# Mutating a nanobody against a DUF2007 domain-containing protein

The nanobody covers a largely helical surface of this DUF2007 domain-containing protein, where methionine, leucine and tryptophan side chains lie among charged ones. All structures and outcomes here are computed, and none has been tested experimentally.

Target: MWVDFKKAPNLMIAEMWKELLEGEGLPTQLLPEGHILSWGEQIPYRIMVPRGREHVAEEILRKL

Starting binder: QVQLQESGGGLVQAGGSLRLSCAASGRTSSIYAMGWFRQAPGKEREFVAAILLKSGSTKYVDSVKGRFTISRDNSKNTVYLEMNSLKPEDTAVYYCGAWRFVRDGSDLIVVVDYWGQGTQVTVSS

The predicted pose of the binder on its target:
Amino acid sequence: MWVDFKKAPNLMIAEMWKELLEGEGLPTQLLPEGHILSWGEQIPYRIMVPRGREHVAEEILRKL
Amino acid sequence: QVQLQESGGGLVQAGGSLRLSCAASGRTSSIYAMGWFRQAPGKEREFVAAILLKSGSTKYVDSVKGRFTISRDNSKNTVYLEMNSLKPEDTAVYYCGAWRFVRDGSDLIVVVDYWGQGTQVTVSS
Repeated sequence: MWVDFKKAPNLMIAEMWKELLEGEGLPTQLLPEGHILSWGEQIPYRIMVPRGREHVAEEILRKL
Repeated sequence: QVQLQESGGGLVQAGGSLRLSCAASGRTSSIYAMGWFRQAPGKEREFVAAILLKSGSTKYVDSVKGRFTISRDNSKNTVYLEMNSLKPEDTAVYYCGAWRFVRDGSDLIVVVDYWGQGTQVTVSS
């Protein structure tokens, strides 16, 4: 259902991506990358979009 | 372009408080977050706090949690850093920064693309 679209170096950057995409109507989910034992905000996050909607995400970025 | 202007720095005794302000002007619709970094002599600039301008979500470095509060007034394009229970180790030049999406070749990245001039905060023991 969800696929990787981008990676962010930390949670704050990931949240900025999420706000950008969701502000244009594209649901976005953030998952931490790495060990579950390290739930910190300073680890990379995967920015996930719905499968089959990658082109919508690409179009949003292209318009920037 | 975006210009950032800090104010509110100064000399304060340990345990005291200061409130920093950072006003943004210019093409402010291009920025997605604003925040504060600090740099003590001989040290690298470190992240302090940030706020996402649309949602109001806040982030802090662990050493200031519970003591510092970042807030925003979008009608004035201004963010504030309320610093309470100040310690000598908080002594630094505080810089306002603004994040935006920047195209780097075929990729899009998020960077602090705008910086203020810095304001000195000195906490005496």

Numbering runs sequentially along each chain, not by an antibody scheme. Each candidate is made from, and compared with, the working design, meaning the best so far.

## R103F

Problem: Binder R103, in CDR3, hydrogen-bonds to the backbone of target L61. Is R103F likely to harm binding?

Solution: Yes, severe harm is predicted. No reliable pose emerges, perhaps because phenylalanine cannot donate that hydrogen bond.

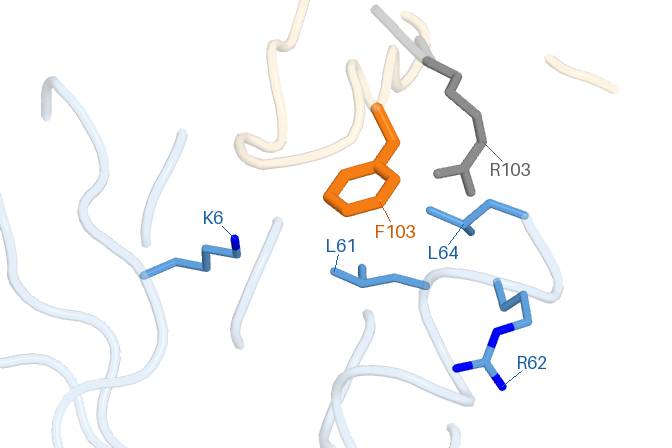
R103F near target K6, L61, R62 and L64, with the old side chain gray, the new one orange and target residues blue. Only one of the repeated predictions is pictured each time, with dashes for its possible hydrogen bonds; the text follows the consensus of the predictions, so the two can differ.

## F101L

Problem: Binder F101, in CDR3, rests against target M16, W17, L20 and L64. Is F101L predicted to lose affinity?

Solution: Yes, a great deal. The binder's placement becomes uncertain. Leucine is hydrophobic too, but may fit this patch less well than a flat ring.

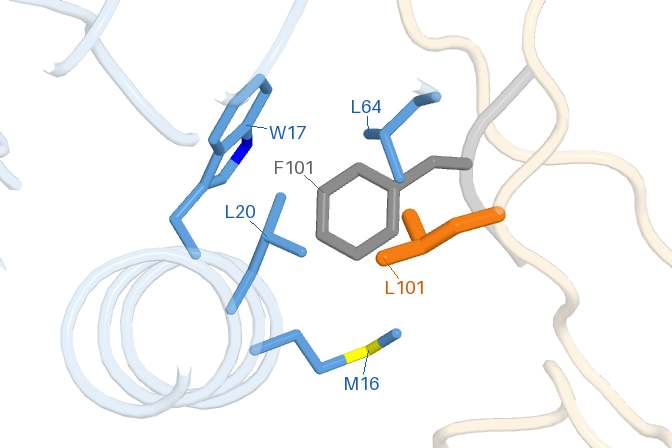
F101L, overlaid on the earlier pose, with target M16, W17, L20 and L64.

## F101N

Problem: If you tried asparagine in place of binder F101, on that same patch, what would you anticipate?

Solution: A steep predicted decline, with no dependable pose. A small polar amide probably suits these greasy neighbours poorly.

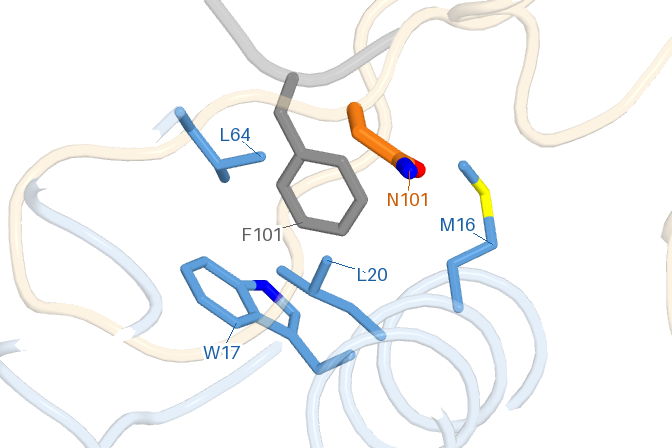
F101N, overlaid on the earlier pose, with target M16, W17, L20 and L64.

## R103Y

Problem: Is R103Y, replacing the binder's hydrogen-bond donor to target L61, likely to strengthen binding?

Solution: No, it probably weakens it greatly, and the pose is unresolved. Tyrosine can donate a hydrogen bond, but may lack arginine's flexible reach.

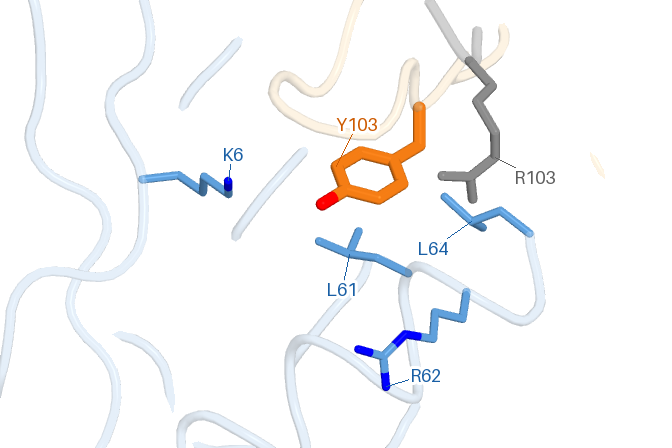
R103Y near target K6, L61, R62 and L64.

## F101R

Problem: Is F101R, replacing the binder's ring beside target M16 and W17, likely to be harmful?

Solution: Yes, very harmful in the prediction, which finds no convincing pose. Burying a charge among hydrophobic residues is presumably costly.

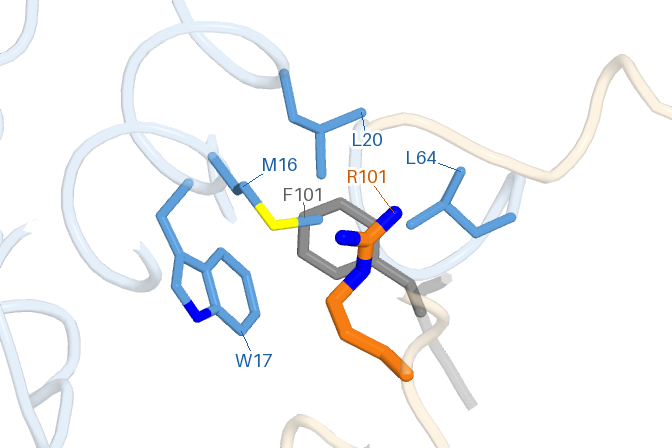
F101R, overlaid on the earlier pose, with target M16, W17, L20 and L64.

## A50F

Problem: Binder A50, in CDR2, touches target M12. Is A50F expected to lose affinity?

Solution: Yes, predicted affinity falls, and the docking becomes doubtful. There may be too little room for a ring here.

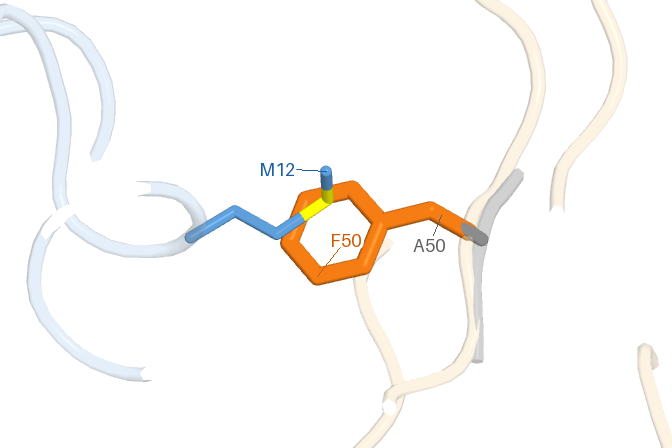
A50F, overlaid on the earlier pose, with target M12.

## F101I

Problem: If you tried F101I, changing the binder's contact with target M16, W17, L20 and L64, what would you anticipate?

Solution: A large predicted decline, without a trustworthy pose. As with leucine, hydrophobicity alone seems insufficient.

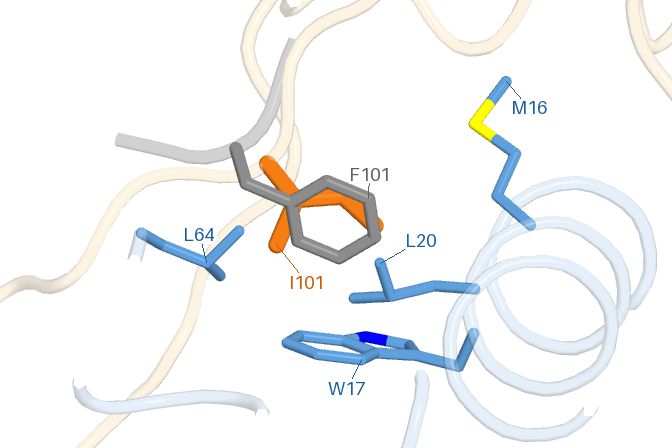
F101I beside target M16, W17, L20 and L64.

## A33E

Problem: Binder A33, in CDR1, touches target M16. Is A33E likely to strengthen binding?

Solution: No, it probably weakens it sharply. No clear pose forms; glutamate may force both bulk and charge against the methionine.

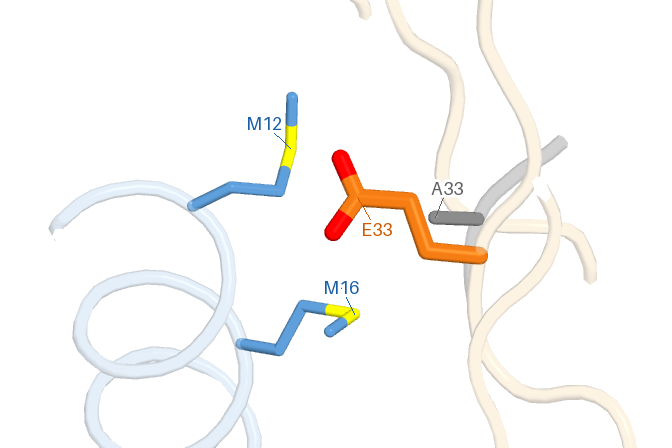
A33E near target M12 and M16.

## K59W

Problem: Binder K59, in CDR2, touches target M12 and forms a salt bridge with E15. Is K59W likely to be harmful?

Solution: No, likely beneficial, and it becomes the working design. W59 lies against target L11, M12, E15 and E41. The salt bridge disappears, as does binder S57's hydrogen bond to E15, but broader packing apparently outweighs both.

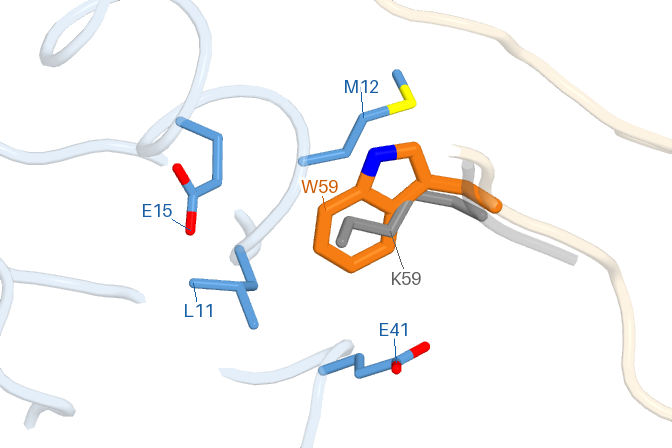
K59W beside target L11, M12, E15 and E41.

## F101P/L108A

Problem: In CDR3, binder F101 covers target M16, W17, L20 and L64, while binder L108 touches W17, L61 and L64. Is F101P/L108A predicted to lose affinity?

Solution: Yes, and the candidate is dropped. P101 reaches only target W17 and L20. A108 meets target K6, A8 and W17, with a backbone hydrogen bond to K7. Binder R103 trades target L61 for a salt bridge with E58, and binder D107 loses its bridge to K6.

The rearranged contacts may compensate poorly, though neither mutation is isolated. They do not explain why this pair fares less badly than the single F101 replacements.

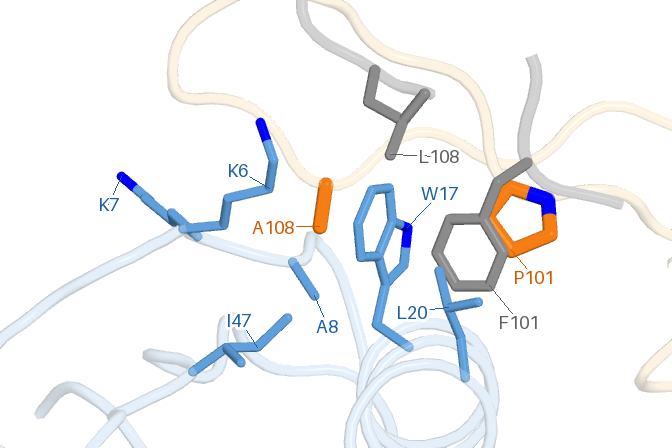
F101P/L108A with target K6, K7, A8, W17, L20 and I47, the old binder overlaid on the new pose.

## L52N

Problem: Binder L52, in CDR2, lies against target E15, M16 and E19. If you tried L52N, what would you anticipate?

Solution: A predicted decline. N52 hydrogen-bonds to target E19 but gives up leucine's packing. Binder S55 loses its bond to E19, while binder S57 regains its bond to E15. Nonpolar coverage seems worth more here than polar pairing.

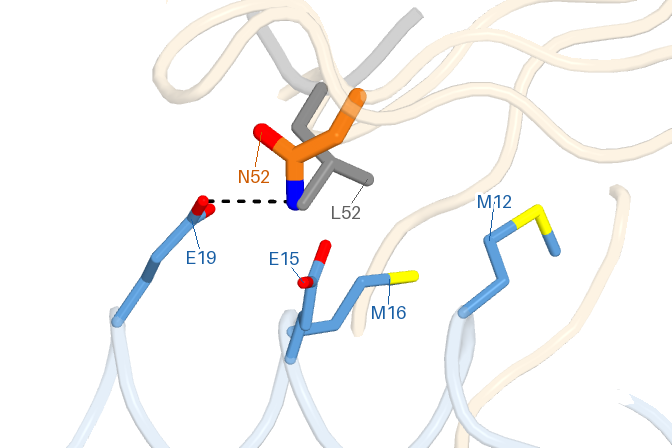
L52N near target M12, E15, M16 and E19.

## Y32W/L52F

Problem: Binder Y32, in CDR1, now touches target M16 and L20, and binder L52 touches E15, M16 and E19. Is Y32W/L52F likely to strengthen binding?

Solution: Yes, likely, and both mutations join K59W in the working design. W32 extends to target E19 and F52 to M12, while binder L108 gains a backbone hydrogen bond to target K6. Some packing elsewhere lapses, including binder F101's on L64. The larger side chains plausibly cover the helix better, but their contributions cannot be separated.

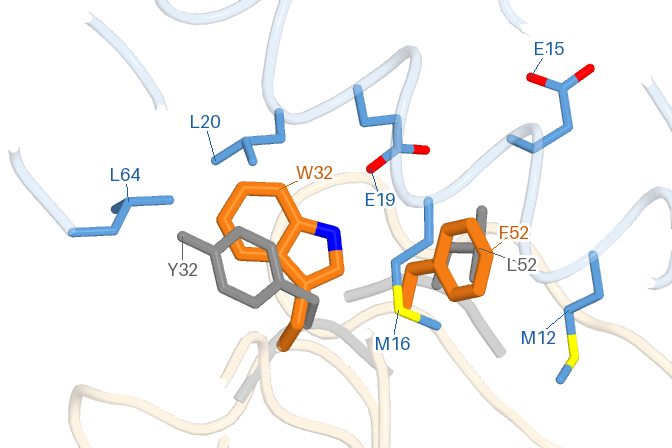
Y32W/L52F with target M12, E15, M16, E19, L20 and L64.

## W32Y/F101Y

Problem: Binder W32 covers target M16, E19 and L20, and binder F101 covers M16, W17 and L20. Is W32Y/F101Y likely to be harmful?

Solution: Yes, likely harmful. Y32 only grazes target M16 and L20. Y101 hydrogen-bonds to the backbone of M16 and touches W17, L20 and L64. Thinner packing at position 32 could be responsible, as could the added hydroxyl at 101.

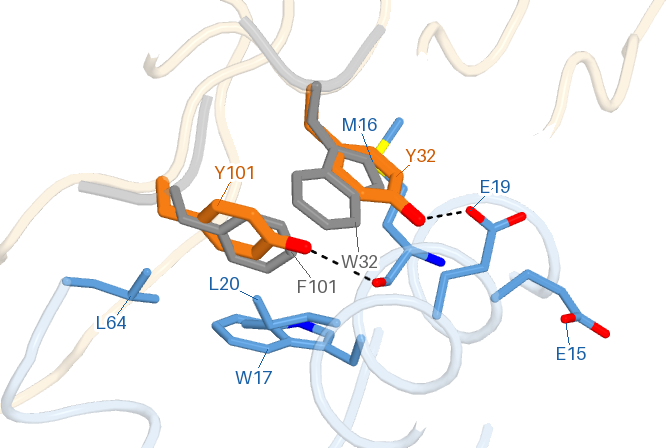
W32Y/F101Y with target E15, M16, W17, E19, L20 and L64.

## L108I

Problem: Binder L108 touches target W17, L61 and L64, and its backbone hydrogen-bonds to K6. Is L108I expected to lose affinity?

Solution: No, it gains predicted affinity and enters the working design. I108 keeps these contacts except target L64, which binder F101 picks up again. Different branching may let the neighbours settle better, though the contacts offer no firm explanation.

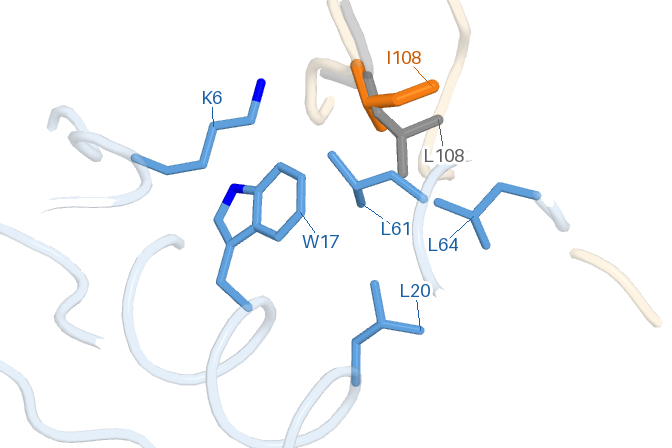
L108I with target K6, W17, L20, L61 and L64.

## F101L/R103N

Problem: Binder F101 meets target M16, W17, L20 and L64, and binder R103 bonds to L61's backbone. If you tried F101L/R103N, what would you anticipate?

Solution: A large predicted decline. L101 retains target W17, L20 and L64 but misses M16, and N103 makes no lasting contact. Both may be too short, although only F101L has been tried alone, in the starting binder.

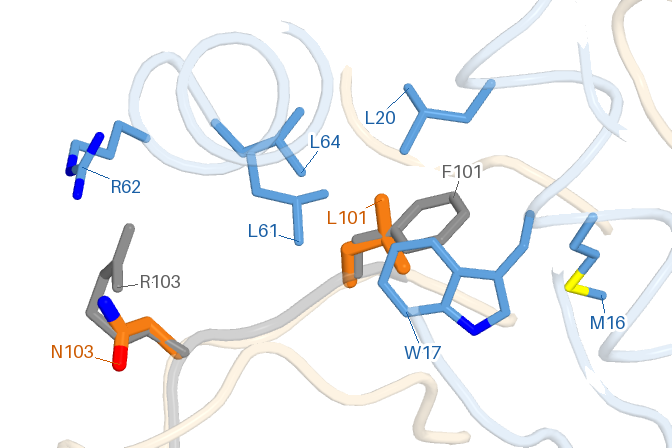
F101L/R103N with target M16, W17, L20, L61, R62 and L64.

## W99V

Problem: Binder W99, in CDR3, lies against target M12 and M16. Is W99V likely to strengthen binding?

Solution: No, it probably weakens it greatly, leaving no credible pose. Valine is presumably too small to span both methionines.

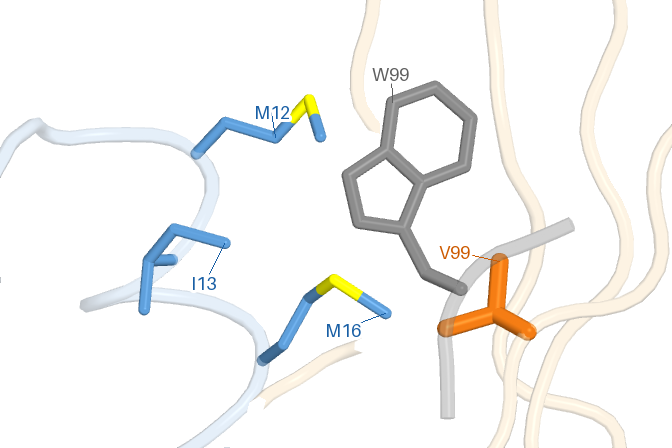
W99V near target M12, I13 and M16.

## What the target wants

The best design carries Y32W/L52F/K59W/L108I. It is predicted to bind far better than the starting binder, with a confidently modelled interface.

Final binder: QVQLQESGGGLVQAGGSLRLSCAASGRTSSIWAMGWFRQAPGKEREFVAAIFLKSGSTWYVDSVKGRFTISRDNSKNTVYLEMNSLKPEDTAVYYCGAWRFVRDGSDIIVVVDYWGQGTQVTVSS

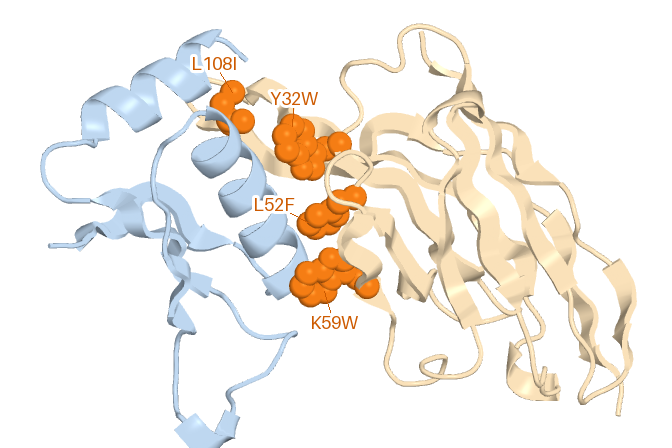
The final complex, target pale blue and binder pale orange, with mutated side chains as orange spheres.

The predictions favor broad aromatic coverage of the target helix from L11 to L20. Binder W99 and F101 form the core, over target M12, M16, W17 and L20. Binder W59 extends it, as do W32 and F52, which succeed as a pair. Isoleucine is preferred to leucine at binder position 108, against target W17 and L61.

They also favor keeping binder R103 for its bond to target L61's backbone. Binder F47 and V110 add packing, while S55 and D107 pair with target E19 and K6, but none of these is tested by mutation.

The changes to avoid, on these predictions, are aliphatic, polar or charged replacements for binder F101, aromatics at 103, a small residue at 99, bulk at 50, glutamate at 33, and trading the packing at 52 for a hydrogen bond.